Engineer: The target is a RinA family phage transcriptional regulator from Clostridia: MRLEPGWAVKTLEHYLYNYYDEIRKLHNIKKNIIEASPSQFQEAGGGGINHMSNPTELKGIKLASNKDIIEKEKWLKVVKDVIKNAEIHDKLSGTKYFMLINKKYFDELCEDQICEELHIERATYYVWKREILMMGINLATAIGLIKYDDFLKKSKTDKIKAG

The starting antibody Fv is: VH: EVKLVESGPELKKPGETVKISCKASGFTITDYFMNWVKQAPGKGLKWMGWIYPGYSITTYADDFKGRFAFSLETSASTAYLQINNLKNEDTATYFCARDESPGFGLDYWGQGTTLTVSS VL: DIVMTQAPATLSVTPGDRVSLSCRASQSINKFLYWYQQKSHESPRLLLKYASIPESGIPSRFSGSGSGSDFTLTINSVEPEDVGMYYCQNYYSSPLTFGGGTKLEIK

Predicted structure:
Amino acid sequence: MRLEPGWAVKTLEHYLYNYYDEIRKLHNIKKNIIEASPSQFQEAGGGGINHMSNPTELKGIKLASNKDIIEKEKWLKVVKDVIKNAEIHDKLSGTKYFMLINKKYFDELCEDQICEELHIERATYYVWKREILMMGINLATAIGLIKYDDFLKKSKTDKIKAG
Amino acid sequence: EVKLVESGPELKKPGETVKISCKASGFTITDYFMNWVKQAPGKGLKWMGWIYPGYSITTYADDFKGRFAFSLETSASTAYLQINNLKNEDTATYFCARDESPGFGLDYWGQGTTLTVSS
Amino acid sequence: DIVMTQAPATLSVTPGDRVSLSCRASQSINKFLYWYQQKSHESPRLLLKYASIPESGIPSRFSGSGSGSDFTLTINSVEPEDVGMYYCQNYYSSPLTFGGGTKLEIK
């Protein structure tokens, strides 16, 4: 029985497969916002007392409030931390998680080729893949990308279907 | 402000030991891979390896296994490179550099420590 | 070990020239190639990440291209302050090897 939401695994794998491209997209989005003309945000008439924001502060507020930018940053941070933790795990446990990530998600090799190149059995491949993905799910949950209610909804649905 | 400040120049004789320090400020050193890079006079950059402070995990390039040791003093936010049984070919500038995660690159470098080993 | 080969060893140019520096990996490293600039008597500075993404503060005249095993650093219009050494680095797998470097100098 899976305890994690299926959409979260799909989203995590999207960012794993597209890690470089999503970093580039985020870089370009932020560059376009920062290089845009100073904000046209000005007080409307009507005697407001709070008048001014400096342009740098307004750009900072615009960047911080953009849901798409915030969500991308969080998912990219999750993937960055998965890669870091994979390298650490490999040094501690003698696994090849870091190379599995490279071959599966960056080089997009098929399972048989990955198992051959890493000298692992198919069963080991699936165990390692699941552990890597669970690292990401745990990290995403810790920073609020996955809510506790998402687990509750899936758990209740799974019990109903099984019953 | 992120900064890496290395210890000053060293003049040593063959067979001696040197310990080069790299003091970090502006970031939490235990969140980063601290790399060491050698540059012999007139030569290119040679990656020596890294230390990850959180688990005292080290990786050394083959040419630097044995006489070279990376260590860390987390309370002082300082990484160390120790070279034992110094040889003339150890004459070089040694840089420390940080890496946030594998694949992000060495974004901040120390100023380098020049080591001269001569009889 | 992944061997990084840079060419040419020395590149002599006139300010305003468009120049290209080559870096070749002995096996595919996808896009995990990083470019550094080292001016005389200075520490290296990270220029480009993931073969093509500029680090913060890098002038727009620097660009990178390539994937797999062949990579190029391009300086669209060389300025006098660009003289120095340029290194590529493999970040795909340990050891994180550097290329031998390309010296950029003014004629």
């Amino acid at each position: 029985m899976r305890l994690e939401p299926g959409w979260a695994v799909k989203t995590l794998e999207h960012y794993l497969y597209n890690y470089y491209d999503e970093i580039r997209k985020l870089h370009n989005i932020k560059k376009n916002i920062i290089e845009a003309s100073p904000s046209q945000f000005q007080e409307a008439g009507g005697g407001g007392i709070n008048h001014m924001s400096n342009p740098t502060e307004l750009k900072g507020i615009k960047l911080a409030s953009n849901k798409d930018i915030i969500e991308k940053e969080k998912w990219l941070k999750v993937v960055k931390d998965v890669i870091k933790n994979a390298e650490i795990h490999d040094k501690l446990s003698g696994t090849k998680y870091f190379m599995l990530i490279n071959k599966k998600y960056f080089d997009e090799l098929c399972e048989d080729q990955i198992c051959e190149e890493l000298h692992i059995e198919r069963a080991t491949y699936y165990v390692w893949k699941r552990e890597i993905l669970m690292m990401g799910i745990n990290l995403a949950t810790a920073i609020g990308l996955i809510k506790y209610d998402d687990f509750l909804k899936k758990s209740k649905t799974d019990k109903i279907k099984a019953g | 402000e992120v900064k890496l400040v290395e210890s000053g120049p060293e003049l040593k004789k063959p067979g001696e030991t040197v310990k080069i320090s790299c003091k970090a400020s502006g970031f939490t050193i235990t969140d980063y891979f601290m790399n060491w890079v050698k540059q012999a006079p007139g030569k290119g950059l040679k990656w020596m390896g890294w230390i990850y402070p959180g688990y005292s995990i080290t990786t050394y390039a083959d040419d630097f296994k044995g006489r070279f040791a990376f260590s860390l003093e987390t309370s002082a936010s300082t990484a160390y490179l120790q070279i034992n049984n110094l040889k003339n070919e150890d004459t070089a500038t040694y840089f420390c550099a940080r890496d946030e995660s594998p694949g992000f690159g060495l974004d901040y470098w120390g100023q380098g420590t020049t080591l001269t080993v001569s009889s | 070990d992944i061997v990084m080969t840079q060419a040419p060893a020395t590149l002599s140019v006139t300010p305003g020239d468009r120049v290209s520096l080559s870096c070749r990996a002995s096996q595919s490293i996808n896009k995990f190639l990083y470019w550094y600039q080292q001016k005389s008597h200075e520490s290296p500075r990270l220029l480009l990440k993931y073969a093509s993404i500029p680090e913060s503060g890098i002038p727009s005249r620097f660009s990178g291209s390539g994937s797999g095993s062949d990579f190029t650093l391009t300086i669209n219009s060389v300025e006098p302050e660009d003289v120095g050494m340029y290194y590529c680095q493999n970040y795909y797998s340990s050891p994180l090897t550097f290329g031998g470097g390309t010296k950029l100098e003014i004629k």

Where does it sit?

Analyst: On a helical face, with VH over Lys80 to Leu92, and VL over Tyr19 to His27 and Phe98 to Asp107. Numbering is sequential along each chain, and residues without VH or VL are the target's. All structures and outcomes here are predictions, not measurements.

Engineer: What about VL Phe32→Gln + VL Tyr91→Lys? The phenylalanine rests on Phe106; the tyrosine has no lasting contact.

Analyst: This mutant is predicted to improve binding and becomes the current lead. VL Gln32 hydrogen-bonds to Tyr20 and Asn102, while VL Lys91 only grazes Phe98. The new bonds may explain the gain, though the changes come together.

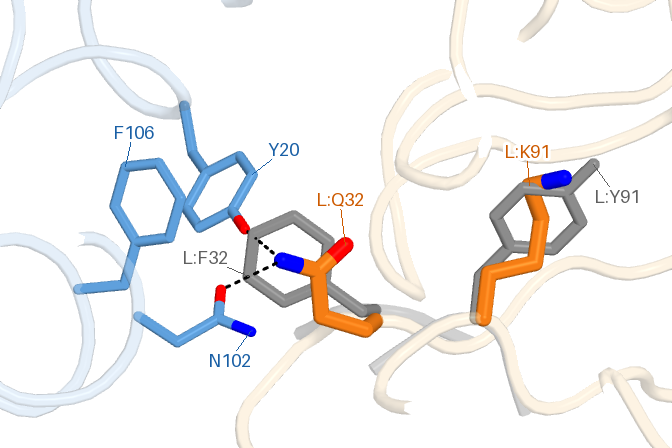
VL Phe32→Gln + VL Tyr91→Lys near Tyr20, Asn102 and Phe106, with old side chains gray, new ones orange and target residues blue. Here and below, any dashes link polar atoms that lie close in one sampled model; the discussion ignores those that don't recur across predictions.

Engineer: And VL Leu96→Tyr? The leucine makes no regular target contact.

Analyst: It is expected to enhance affinity greatly, and is carried forward. The tyrosine hydrogen-bonds to Glu87 and leans on Phe98, apparently spanning a gap that leucine cannot.

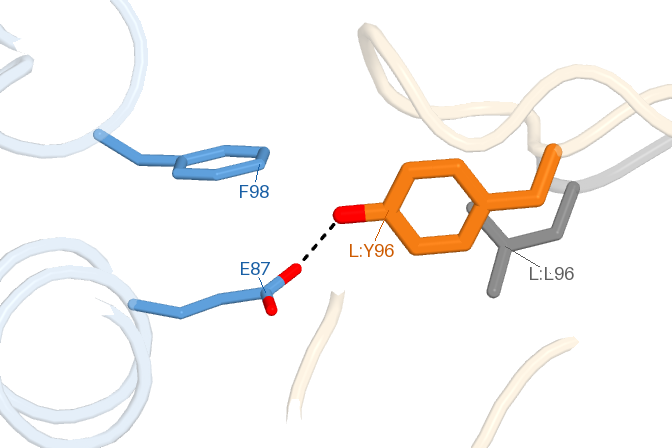
VL Leu96→Tyr beside Glu87 and Phe98.

Engineer: Take VH Gly103→Leu + VL Tyr96→Ser. The glycine is free of the target; the tyrosine meets Glu87 and Phe98.

Analyst: The pair is predicted to be tolerated, without gain, so the current lead stays. Serine loses both partners, while leucine nestles against Tyr19, Ile83 and Phe106. New hydrophobic contact may offset the loss.

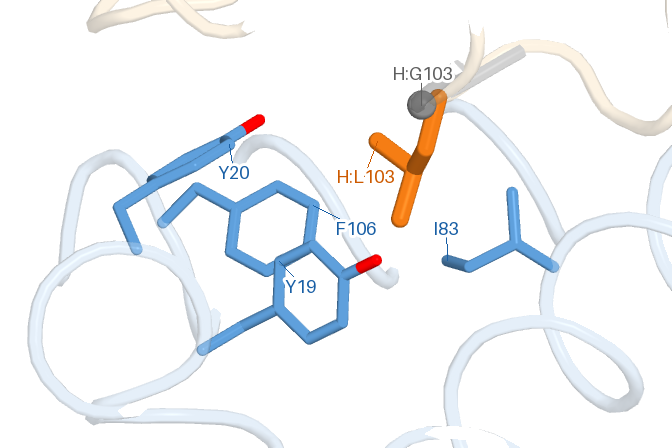
VH Gly103→Leu with Tyr19, Tyr20, Ile83 and Phe106.

Engineer: How about VH Tyr52→Trp + VH Phe104→Leu? The tyrosine lies against Lys84 and Ile88, the phenylalanine against Lys80.

Analyst: That underperforms badly in silico. Both keep their partners and leucine adds Tyr19, but VH Tyr55 loses Ile88, VL Lys31 loses Tyr20 and VL Tyr50 loses Ile23. Tryptophan's bulk may shift the fit, though neither change is isolated.

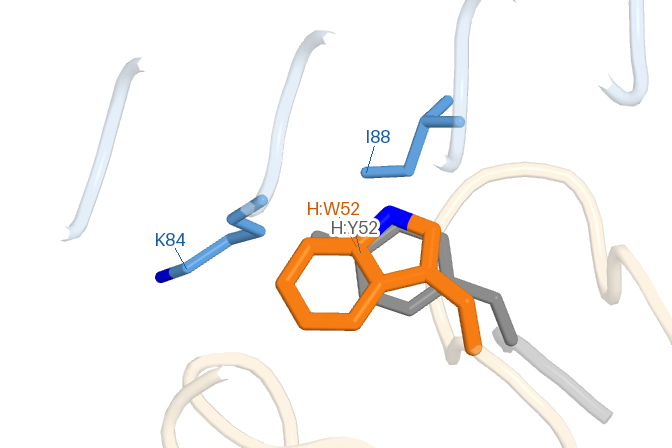
VH Tyr52→Trp beside Lys84 and Ile88.

Engineer: What of VH Ser101→Ile + VL Asn30→Ser? The old residues hydrogen-bond to the backbones of Lys80 and Phe106, respectively.

Analyst: They are expected to hurt. Isoleucine touches Lys80 and Lys84, and the new serine merely brushes Phe106 and Asp107. Both bonds vanish, and nonpolar contact probably fails to repay them.

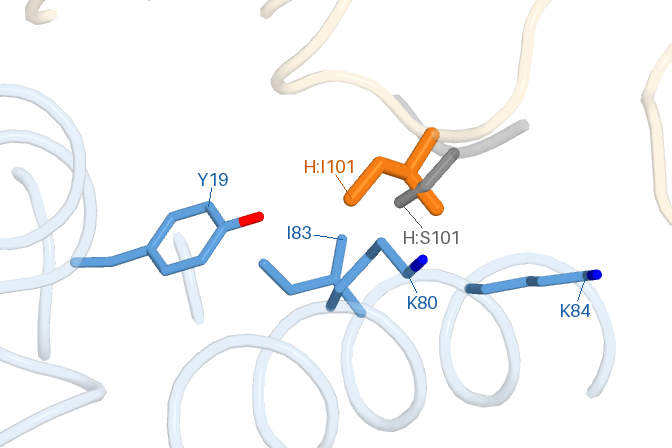
VH Ser101→Ile with Tyr19, Lys80, Ile83 and Lys84.

Engineer: And VH Tyr52→Phe + VH Phe104→Val, starting again from contacts with Lys84 and Ile88, and with Lys80?

Analyst: Predicted binding is about unchanged, and the current lead stands. Those contacts all persist, suggesting that VH 52 can spare its hydroxyl and VH 104 its ring.

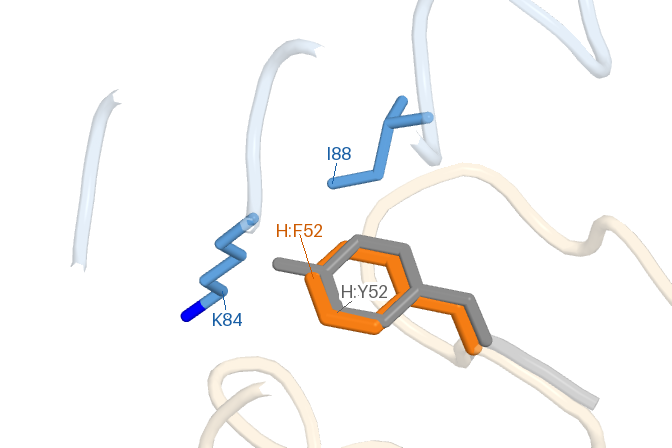
VH Tyr52→Phe beside Lys84 and Ile88.

Engineer: Consider VL Ile53→Arg. The isoleucine sits against Arg24 and His27.

Analyst: A steep drop in affinity is expected. Arginine touches Ile23 instead, while VL Lys31 and VL Gln32 lose their packing against Tyr20. A long, positive side chain probably suits the neighbourhood of Arg24 poorly.

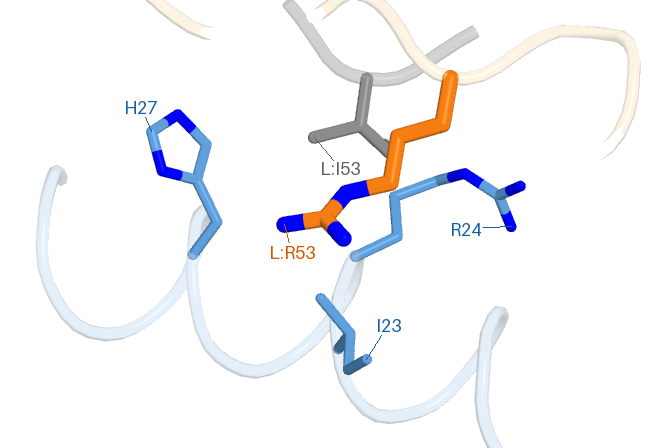
VL Ile53→Arg with Ile23, Arg24 and His27.

Engineer: What about VH Asp31→Thr + VH Thr58→Glu? Their backbones hydrogen-bond to Lys84 and Lys91, respectively.

Analyst: These are predicted to be neutral and are not kept. Both bonds survive, presumably because main-chain bonds depend little on the side chain.

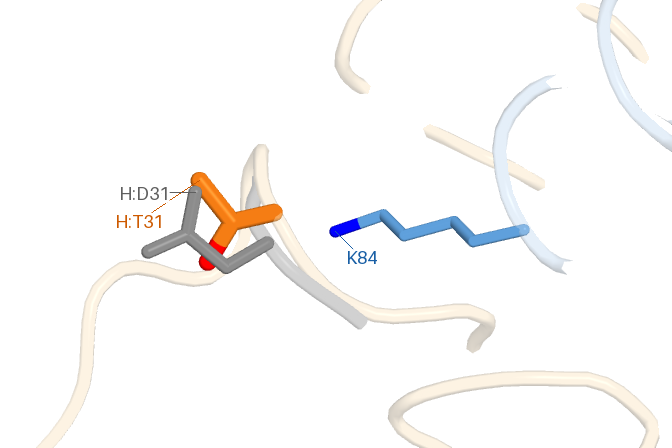
VH Asp31→Thr beside Lys84.

Engineer: And VH Asp31→Val + VL Tyr96→Ser? The aspartate has that backbone bond to Lys84; the tyrosine meets Glu87 and Phe98.

Analyst: This combination is predicted to impair binding. Valine retains the bond, but serine falls short of the target. The missing tyrosine is the likelier cause, although valine may contribute.

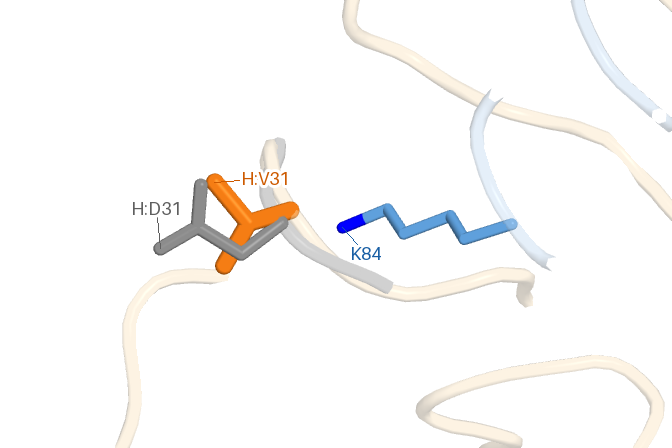
VH Asp31→Val beside Lys84.

Engineer: Suppose VL Gln32→Phe. The glutamine hydrogen-bonds to Tyr20 and Asn102 and also touches Phe106.

Analyst: The reversion is predicted to be highly damaging. Phenylalanine keeps only Phe106. This single change shows that glutamine matters in the model, probably because its amide serves polar partners that a bare ring cannot.

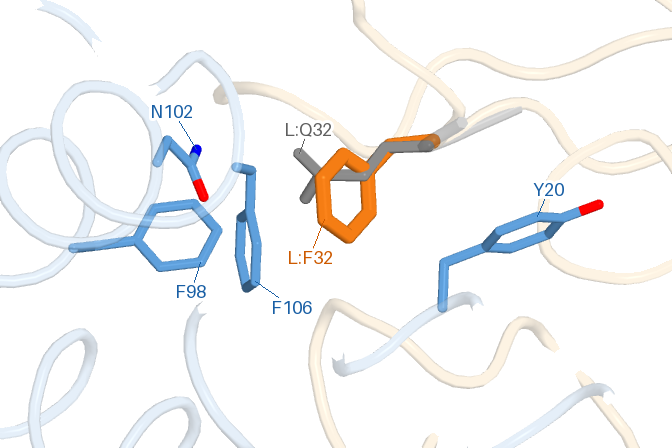
VL Gln32→Phe with Tyr20, Phe98, Asn102 and Phe106.

Engineer: How about VH Pro102→His + VL Tyr96→Leu? Proline contacts Ile83, Glu87 and Phe98, sharing the latter two with the tyrosine.

Analyst: The mutant underperforms in silico. Histidine keeps Ile83 and Phe98 and hydrogen-bonds to Tyr20, but neither new residue engages Glu87. Leucine already scored poorly against tyrosine here, so histidine's own effect is unclear.

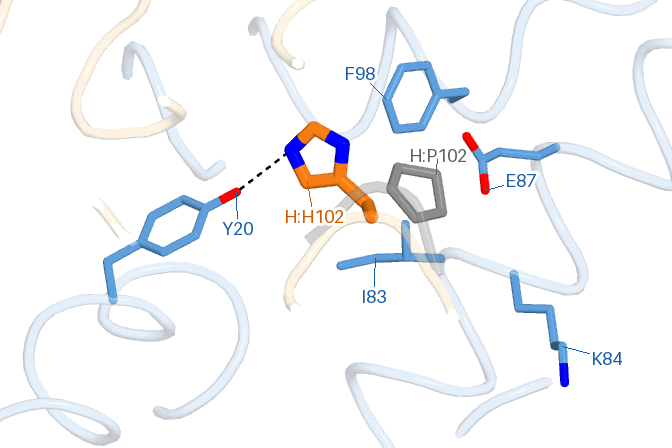
VH Pro102→His with Tyr20, Ile83, Lys84, Glu87 and Phe98.

Engineer: What of VL Tyr92→Gln? The tyrosine lies along Met99, Asn102 and Asp107, hydrogen-bonding to Asp107 and, through its backbone, to Asn102.

Analyst: It is expected to reduce affinity sharply. Glutamine only skims Phe98 and Asn102, and the bonds disappear. Polarity alone seems no substitute for the ring's breadth and the hydroxyl's reach.

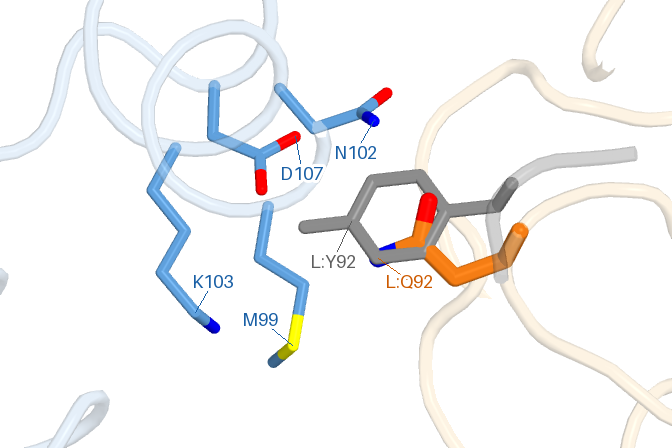
VL Tyr92→Gln with Met99, Asn102, Lys103 and Asp107.

Engineer: Take VH Tyr52→Asn + VL Tyr96→Ser. The former tyrosine covers Lys84 and Ile88, the latter Glu87 and Phe98.

Analyst: Together they are predicted to impair binding severely. Asparagine hardly reaches its partners, serine reaches none, and VH Tyr55 loses Leu92. Removing both rings probably leaves too little surface contact.

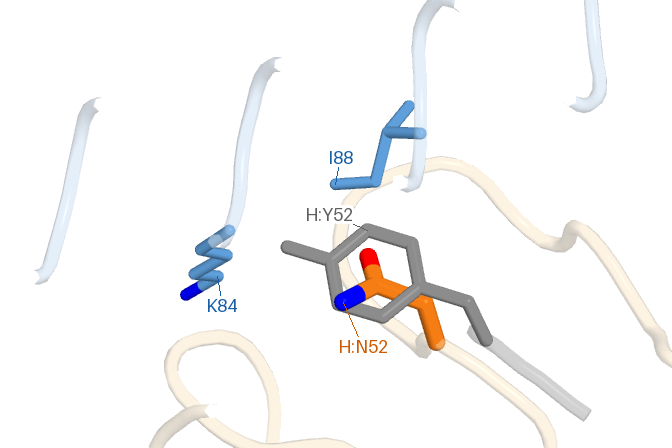
VH Tyr52→Asn beside Lys84 and Ile88.

Engineer: And VH Asp99→Ser + VH Gly103→Ala? Neither old residue consistently touches the target.

Analyst: This pair outperforms the current lead in silico and replaces it. Alanine meets Phe98 and hydrogen-bonds to Glu87 through its backbone, while VH Ser99 stays clear of the target. VH Ser101 also bonds to Glu87, and VH Phe104 gains Ile83. The loop seems to settle differently, and either change could be responsible.

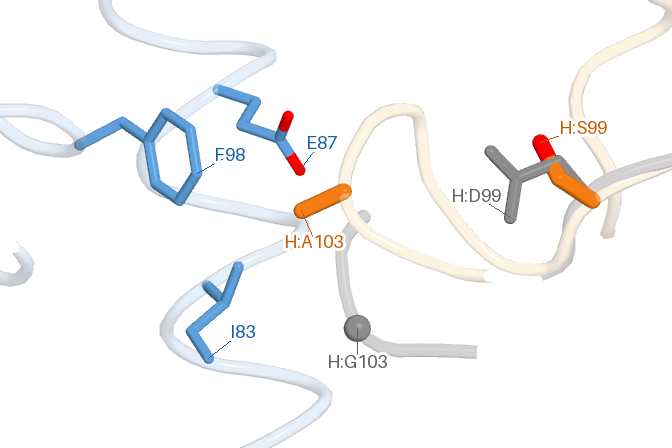
VH Gly103→Ala + VH Asp99→Ser near Ile83, Glu87 and Phe98, with the old binder laid onto the new pose.

Engineer: What about VH Phe104→Ile + VL Pro54→Ile? The phenylalanine now touches Tyr19, Lys80 and Ile83; the proline touches His27.

Analyst: Little difference in affinity is expected, so the current lead remains. VH Ile104 keeps only Lys80, and VL Ile54 just brushes His27. Despite small gains elsewhere, the contacts do not clearly explain this tolerance.

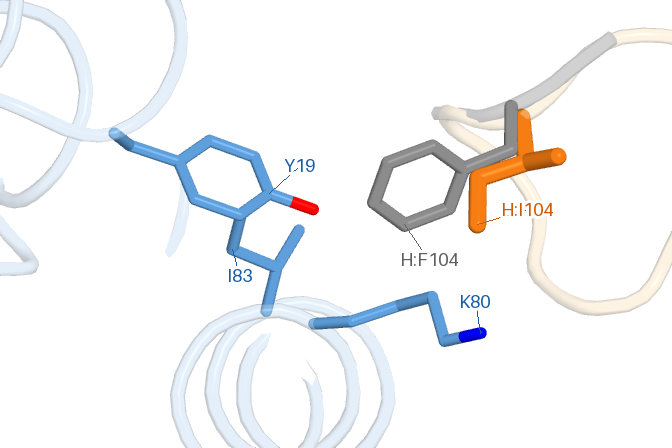
VH Phe104→Ile with Tyr19, Lys80 and Ile83.

Engineer: And VL Tyr92→Phe + VL Ser93→Gly? The tyrosine touches Met99 and bonds to Asn102 and Asp107; the serine grazes Met99.

Analyst: Those changes are expected to hurt. Phenylalanine still lies along Met99 and Asn102 but makes neither bond, and glycine loses contact. The missing hydroxyl is a plausible cause, though glycine could also loosen the loop.

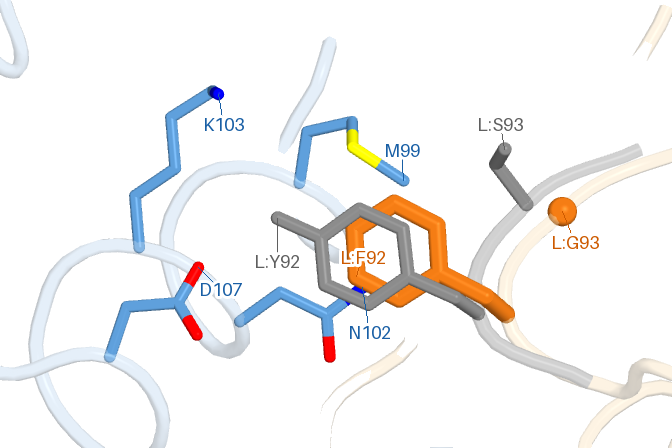
VL Tyr92→Phe + VL Ser93→Gly with Met99, Asn102, Lys103 and Asp107.

Engineer: Which design comes out best overall?

Analyst: The one carrying VH Asp99→Ser + VH Gly103→Ala + VL Phe32→Gln + VL Tyr91→Lys + VL Leu96→Tyr. It far outperforms the start in silico, with a confidently modelled interface: VH: EVKLVESGPELKKPGETVKISCKASGFTITDYFMNWVKQAPGKGLKWMGWIYPGYSITTYADDFKGRFAFSLETSASTAYLQINNLKNEDTATYFCARSESPAFGLDYWGQGTTLTVSS VL: DIVMTQAPATLSVTPGDRVSLSCRASQSINKQLYWYQQKSHESPRLLLKYASIPESGIPSRFSGSGSGSDFTLTINSVEPEDVGMYYCQNKYSSPYTFGGGTKLEIK

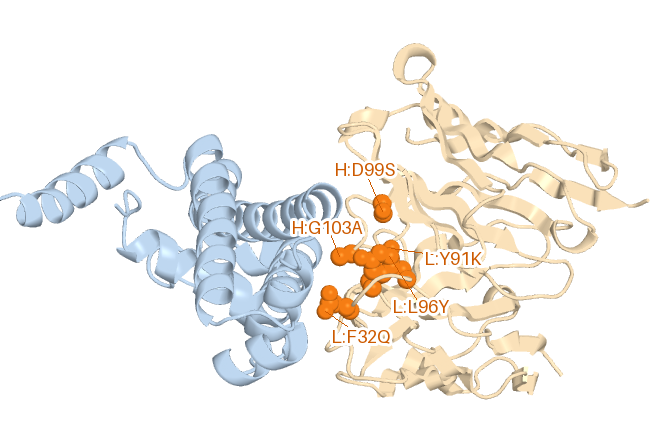
The final complex, with the target pale blue, the binder pale orange and side chains that differ from the start as orange spheres.

Engineer: So what does this target want from a binder?

Analyst: The predictions favor side chains that combine close packing with well-placed hydrogen bonds: glutamine at VL 32 for Tyr20 and Asn102, tyrosine at VL 96 for Glu87, and tyrosine at VL 92 along Met99, Asn102 and Asp107. They favor isoleucine over arginine at VL 53, beside Arg24 and His27.

Evidence from paired changes is less certain. It points to tyrosine or phenylalanine at VH 52 over Lys84 and Ile88, alanine at VH 103 near Phe98 together with serine at VH 99, and retaining the polar VH Ser101 and VL Asn30. VH 104 appears to accept smaller hydrophobic residues, and VH 31 and VH 58, which bond through their backbones, allow some variation.

The things to avoid, by these predictions, are positive charge beside Arg24, much larger or smaller residues at VH 52, and replacements that strip the hydrogen bonds from VL 32, VL 92 or VL 96.